# Reading a binder's interface with a nucleotidyltransferase domain

The surface this binder covers has acidic side chains on strands and a neighboring loop, a helix bearing both polar and aromatic groups, and loops that mix charge with hydrophobic patches. It belongs to a polymerase beta nucleotidyltransferase domain-containing protein from Burkholderiales.

Target sequence: MRYGLSSQVIEQLRTVFSKYPTIEVVYLFGSRASGHFKDGSDIDLAVVASAMTESNFNSLWNEIDALPLVFKVDCIHFEKLENEALKKNILKNGVQFYPA

Starting design, a 79-residue minibinder: NSLYEPSKNPLIRQAQRRARNLVAKVRKHGLPDDLVDRIEATVDDLRRHAEEDNSYDAQKAAGRILWDIKLEIKRRAAQ

A model of the two together, with the target as the first chain:
Amino acid sequence: MRYGLSSQVIEQLRTVFSKYPTIEVVYLFGSRASGHFKDGSDIDLAVVASAMTESNFNSLWNEIDALPLVFKVDCIHFEKLENEALKKNILKNGVQFYPA
Amino acid sequence: NSLYEPSKNPLIRQAQRRARNLVAKVRKHGLPDDLVDRIEATVDDLRRHAEEDNSYDAQKAAGRILWDIKLEIKRRAAQ
């Protein structure tokens, strides 16, 4: 079990990401990456995909949202963020989630 | 209407999309508009409180409320 997540949850998420070849890397960030999480903590994911269109990202988001998970997944498109402090924090403290 | 007026902030646009999907589900199942009112209020609050530096935190808070509404829709639709 990594980041407080079962291997099944991790594989379900990675299987979705594998359908999108424009994804360069996905970072796990937030409480699960820092180790300060509770059992019900959100899964915070930053998708680095400079070639991914907004339409493709919306499809990805919807597929993640449809997964039968008991956790809320917050999936963001890294290149579309305007908050530089958040971007720096993700790069500094995030853990590579995908590819494995 | 806050769900449809475009935002320049991509995190707010994502929350708006989730909210619109939830409104469509409420109406598809013929559920009362109380859930629509809560969805709209959540996005209204997000847009009022989101500043450039804290928009991720604001989006997370709104997302939690929308997640709880999603679960409520599922409960009512199963009755």

Every structure and outcome here is computed, with no measured affinity behind it. The binder meets the target mainly through its helices 1 and 3. Each variant is compared with the baseline, the best design so far. Swaps are always in the binder, and target residues are marked as such.

## 1. R13L, D53H, K60H

Problem: What happens with R13L in helix 1, D53H in a loop and K60H in helix 3?

Solution: Predicted affinity falls sharply, and no reliable pose emerges. In the baseline, R13 pairs with target E54, D53 makes a backbone hydrogen bond with target N83, and K60 forms salt bridges with target D42, D44 and D74. Losing positive charge is a plausible cause, but the swaps cannot be judged separately.

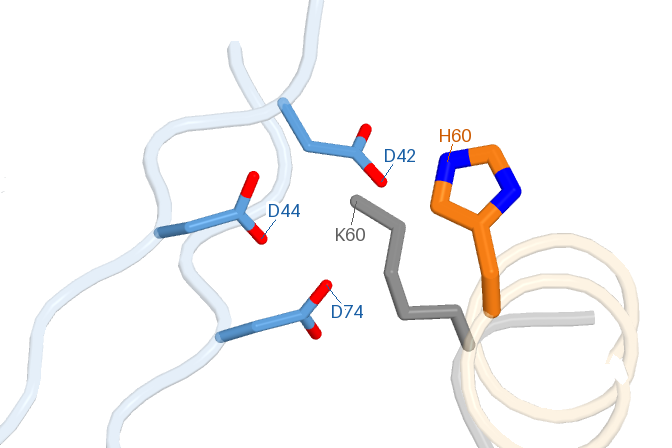
K60H near target D42, D44 and D74, with the variant laid onto the earlier pose: old side chain gray, new one orange, target residues blue. Each close-up shows one of several predicted models, with close polar atoms joined by dashes; the discussion ignores those that don't recur across predictions.

## 2. E52P

Problem: How does the loop before helix 3 take E52P?

Solution: Computed binding goes up, and this becomes the baseline. Glutamate had no lasting contact, and proline only grazes target E82. L11 loses its packing on target L81, and Y56 its hydrogen bond to target D44. The contacts do not explain the gain; proline may help by stiffening the loop.

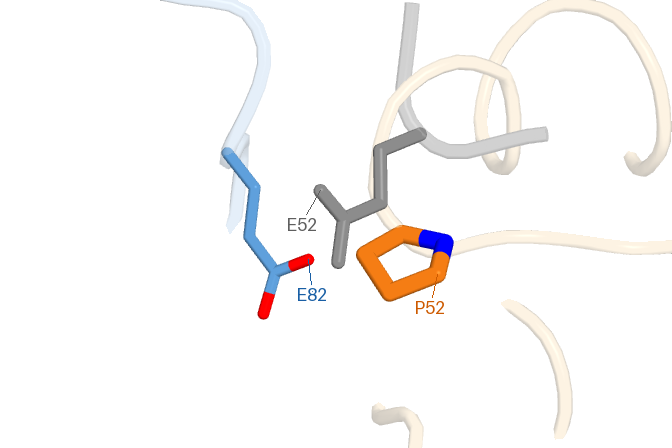
E52P with target E82.

## 3. G63R

Problem: What does G63R do in helix 3?

Solution: The variant underperforms badly in silico. Glycine just brushed target K72. Arginine forms a salt bridge with target D74, but brings its charge close to target K72. Meanwhile K60 loses its own bridge to target D74, and N21 its hydrogen bond to target N62. R18 gains a bridge to target D65, yet crowding and repulsion seem to outweigh the new pairs.

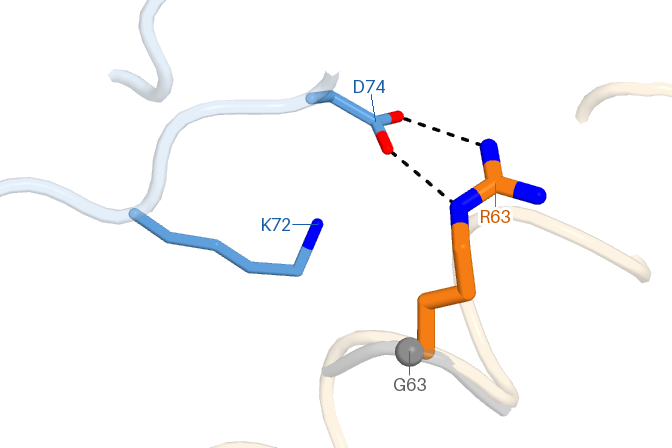
G63R with target K72 and D74.

## 4. R17M, A41E, S55R

Problem: What comes of R17M, A41E and S55R, one in each helix?

Solution: Predicted affinity rises greatly, and all three swaps enter the baseline. M17 still packs against target N58, giving up arginine's hydrogen bond there and its salt bridge to target E54. R55 packs against and pairs with target E82, where serine had no stable contact, and N9 gains a hydrogen bond to that same glutamate. Position 41 stays off the interface. The new ties to target E82 look helpful, though no swap is isolated.

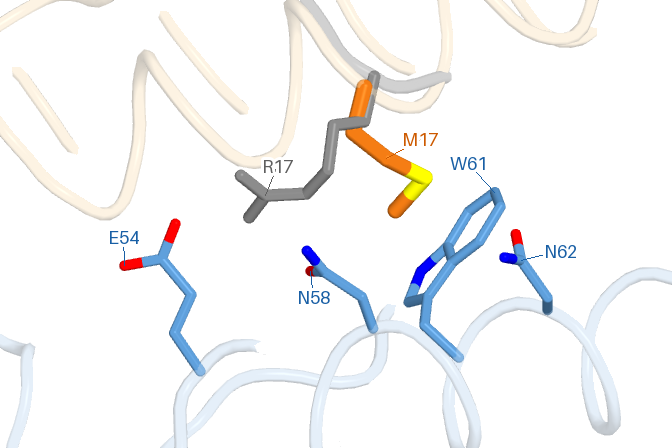
R17M with target E54, N58, W61 and N62.

## 5. G63R

Problem: How does G63R fare on this baseline?

Solution: Computed binding again drops steeply. Arginine once more pairs with target D74 while approaching the positive target K72. No other contact shifts this time, which suggests that the trouble is local to position 63.

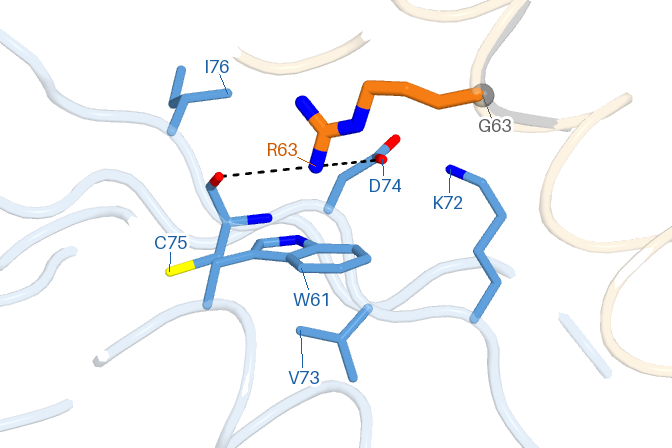
G63R with target W61, K72, D74 and I76.

## 6. N9D, R13Y, Y56R

Problem: What follows from N9D in a loop, R13Y in helix 1 and Y56R in helix 3?

Solution: This variant heavily underperforms in silico. D9 loses the hydrogen bond to target E82, and Y13 trades the salt bridge with target E54 for contacts with target N58. R56 pairs with target D44 and D74 and still touches target F29, but abandons tyrosine's packing on target I76 and L86. Charge may be a poor substitute for that hydrophobic cover, although any of the swaps could contribute.

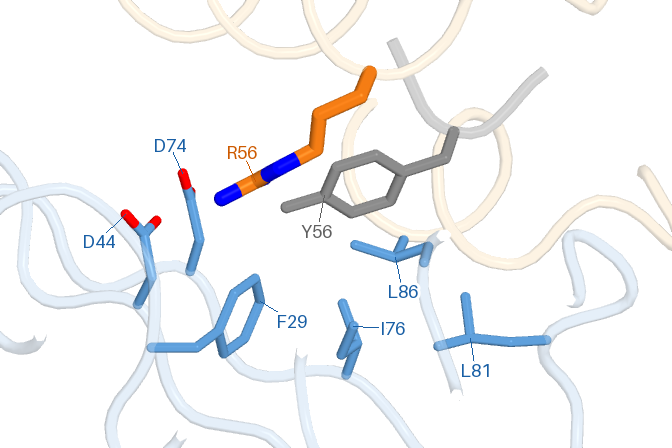
Y56R with target F29, D44, D74, I76 and L86.

## 7. Q59A

Problem: What is the effect of Q59A in helix 3?

Solution: Predicted affinity falls. Neither side chain holds a target contact, so the effect is probably indirect. Q14 and M17 gain packing on target W61, while R55, Y56 and K60 lose packing on target E82, I76 and D74, respectively. Glutamine may help position helix 3.

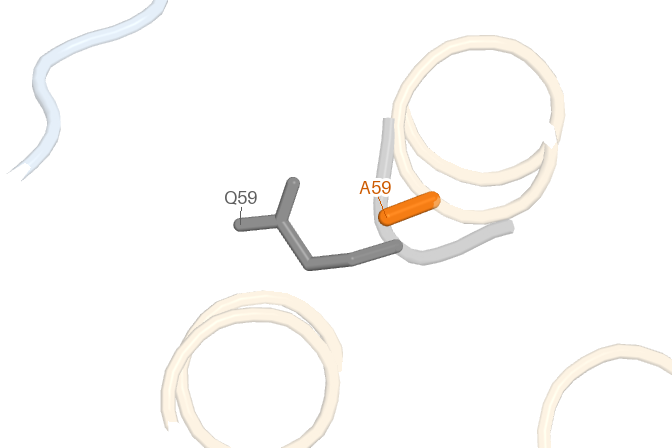
Q59A, with no target residue close enough to draw.

## 8. K60Q, R64F, K70R

Problem: How does helix 3 respond to K60Q, R64F and K70R?

Solution: Computed binding goes far down, and the complex cannot be placed with confidence. K60 faced the target's cluster of aspartates, R64 paired with target D42, and K70 bound both side chain and backbone of target D65. K70R keeps its charge, so the other swaps are likelier culprits, but that is an inference.

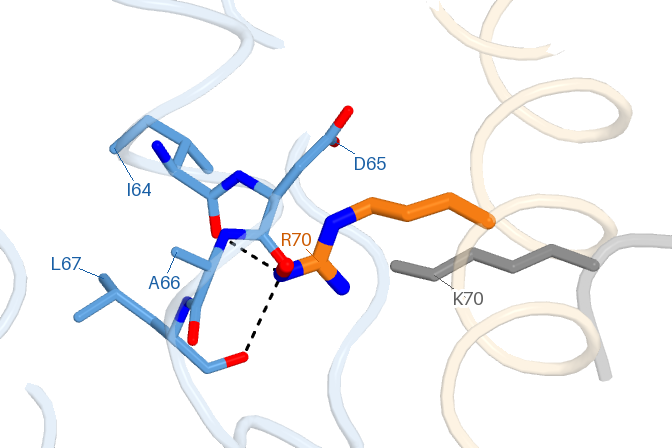
K70R with target I64, D65, A66 and L67.

## 9. K25L

Problem: What does K25L change in helix 1?

Solution: Predicted affinity stays about level, and the baseline stands. Lysine only skimmed target D65, and leucine makes no steady contact. K60 and K70 lose some packing at no evident cost. Position 25 appears peripheral.

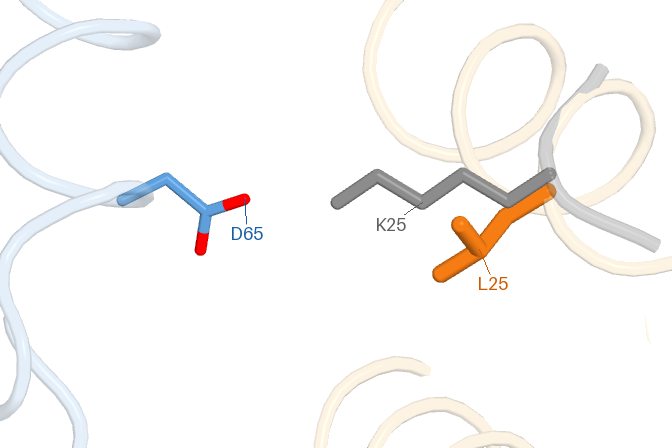
K25L with target D65.

## 10. R64V

Problem: What happens with R64V in helix 3?

Solution: The variant falls far short in silico and has no trustworthy pose. Arginine paired with target D42 and lay against target K72. Short, neutral valine offers neither the charge nor the reach, and it suits a helix less well.

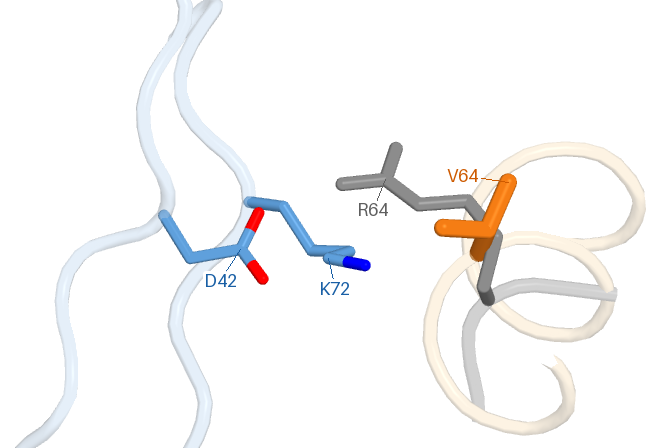
R64V with target D42 and K72.

## 11. P52S

Problem: Where does the loop swap P52S lead?

Solution: Predicted affinity falls a long way. Proline's faint touch on target E82 disappears, along with N9's hydrogen bond and R55's packing there. Y56 also stops packing on target I76. A more flexible loop could account for these wider losses.

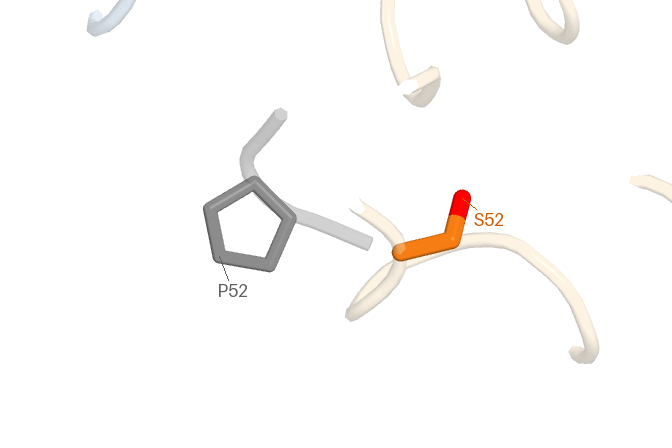
P52S, with the old binder laid onto the new pose and no target residue near enough to draw.

## 12. Q14L

Problem: How does Q14L play out in helix 1?

Solution: The variant outperforms in silico and becomes the baseline. Glutamine made a hydrogen bond to the backbone of target C75. Leucine instead packs against target F57 and W61, and M17 gains contact with target N62. Covering these aromatic rings with a nonpolar side chain appears to be worth more than the hydrogen bond.

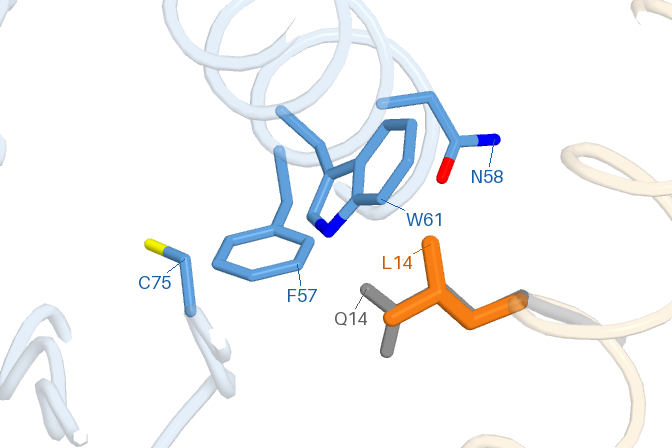
Q14L with target F57, N58, W61 and C75.

## 13. R64Y

Problem: What does R64Y do in helix 3?

Solution: Computed binding plunges, leaving no dependable pose. Tyrosine is large and can donate a hydrogen bond, but it cannot replace arginine's salt bridge with target D42. Taken with valine, it suggests that this position needs charge on a long, flexible chain.

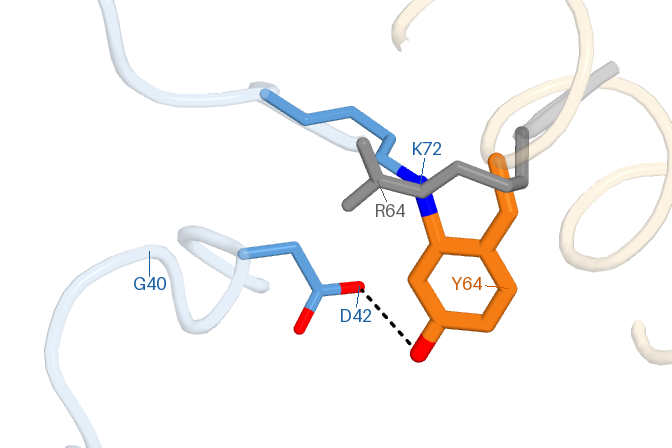
R64Y with target G40, D42 and K72.

## 14. G63N

Problem: What is the result of G63N in helix 3?

Solution: Predicted affinity goes down. Asparagine makes only glancing contact with target K72 and D74, adding little to glycine's touch. Since it is neutral, repulsion cannot explain every loss here. Limited room would fit both asparagine and arginine.

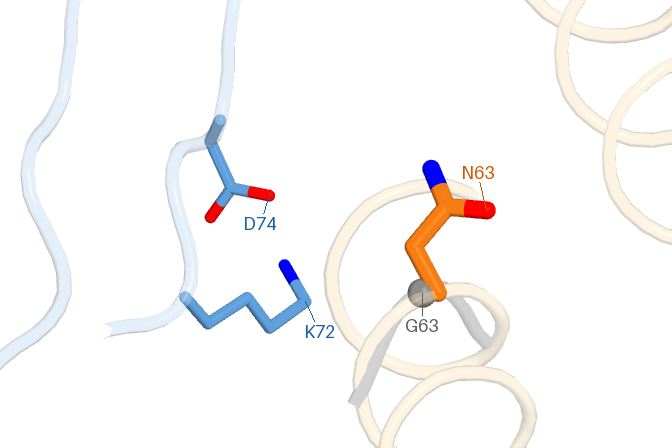
G63N with target K72 and D74.

## 15. N9S, L14M, R55S

Problem: How do N9S, L14M and R55S act together?

Solution: They underperform by a wide margin in silico. M14 keeps leucine's packing on target F57 and W61. S9, however, loses the hydrogen bond to target E82, and S55 scarcely reaches that residue, forfeiting the salt bridge. Releasing target E82 is the likeliest explanation, though the swaps are not separated.

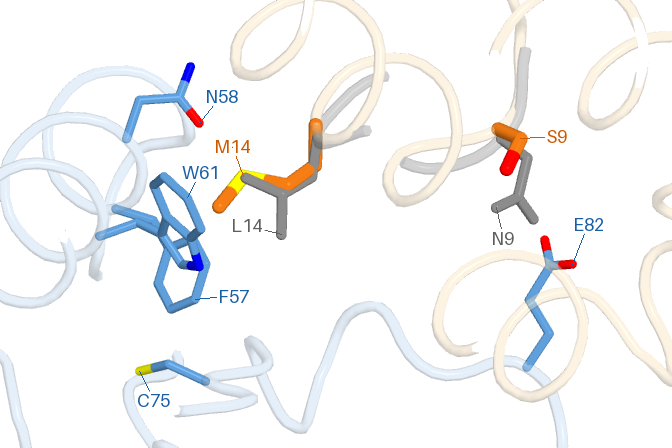
L14M and N9S with target F57, N58, W61, C75 and E82.

## 16. P52D

Problem: What about P52D in the loop before helix 3?

Solution: Computed binding goes down. Aspartate finds no stable partner, and N9 again loses its hydrogen bond to target E82. Glutamate, serine and aspartate have each trailed proline, which points to backbone shape more than side-chain charge.

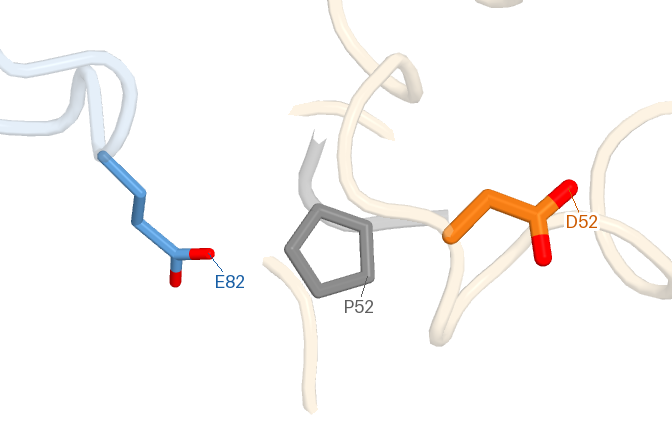
P52D with target E82.

## 17. R13N

Problem: What follows from R13N in helix 1?

Solution: Predicted affinity falls. The salt bridge with target E54 becomes a neutral hydrogen bond. P10 gains packing on that glutamate, but L14 loses target F57. Arginine's charge and length probably hold this helix in a better position.

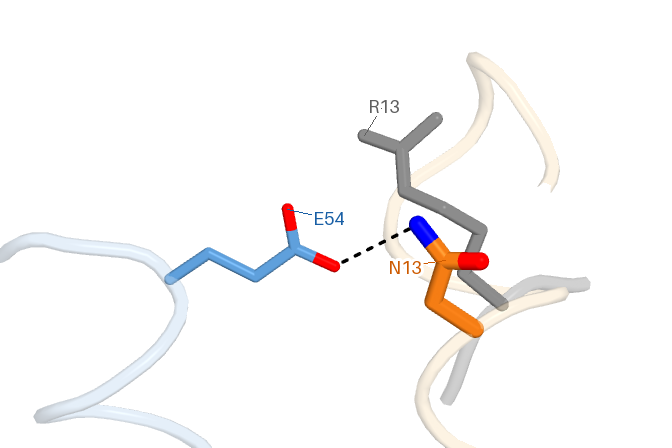
R13N with target E54.

## 18. M17L, K60F, K70D

Problem: What happens with M17L in helix 1 plus K60F and K70D in helix 3?

Solution: The variant severely underperforms in silico, and its pose is uncertain. M17 had packed on target N58 and N62. K60F removes the charge facing target D42, D44 and D74, while K70D puts an acid where lysine paired with target D65. Both look unfavorable, but their shares, and that of M17L, are unknown.

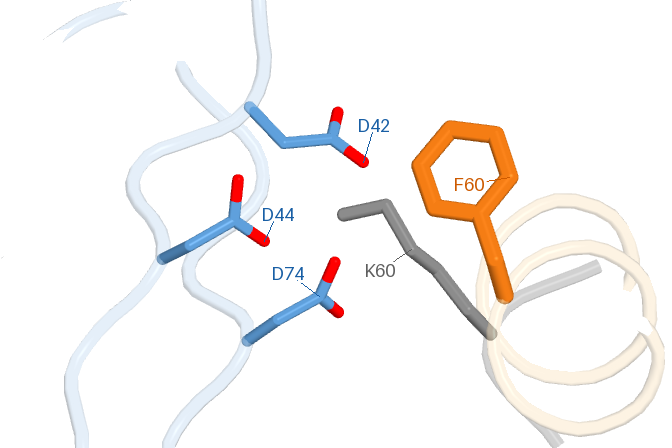
K60F near target D42, D44 and D74, with the variant laid onto the earlier pose.

## The resulting design

The best design is variant 12, which carries Q14L, R17M, A41E, E52P and S55R. It far outperforms the start in silico, and its interface is modelled with confidence.

Final sequence: NSLYEPSKNPLIRLAQMRARNLVAKVRKHGLPDDLVDRIEETVDDLRRHAEPDNRYDAQKAAGRILWDIKLEIKRRAAQ

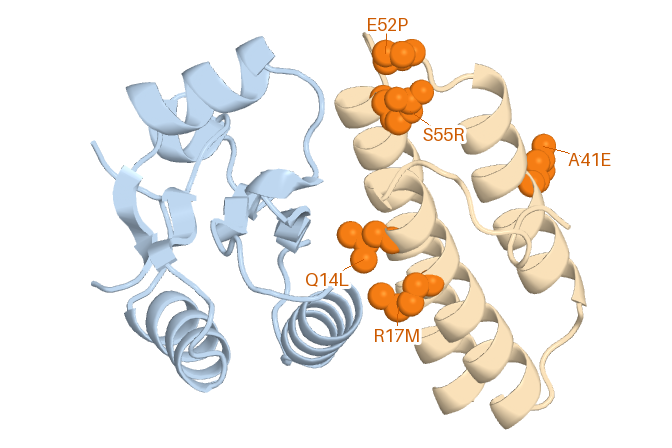
The final complex, with the target pale blue, the binder pale orange and side chains that differ from the start as orange spheres.

## What this target wants

The predictions favor long, positive side chains opposite the target's acids: K60 at target D42, D44 and D74, R64 at target D42, R13 at target E54, K70 at target D65, and R55 at target E82, supported by N9. The evidence is most direct for R64 and R13, since the others change only in combinations.

They also favor hydrophobic cover. L14 lies on target F57 and W61, Y56 on target F29, I76 and L86, and W67 on target F71 and K72, though W67 is never varied. M17 rests along target N58 and N62. Proline at 52 and glutamine at 59 seem to support the interface indirectly.

The changes to avoid, on these predictions, are neutralizing the basic residues that pair with target acids, loosening the loop at 52, and enlarging G63, even when the larger side chain offers a new salt bridge.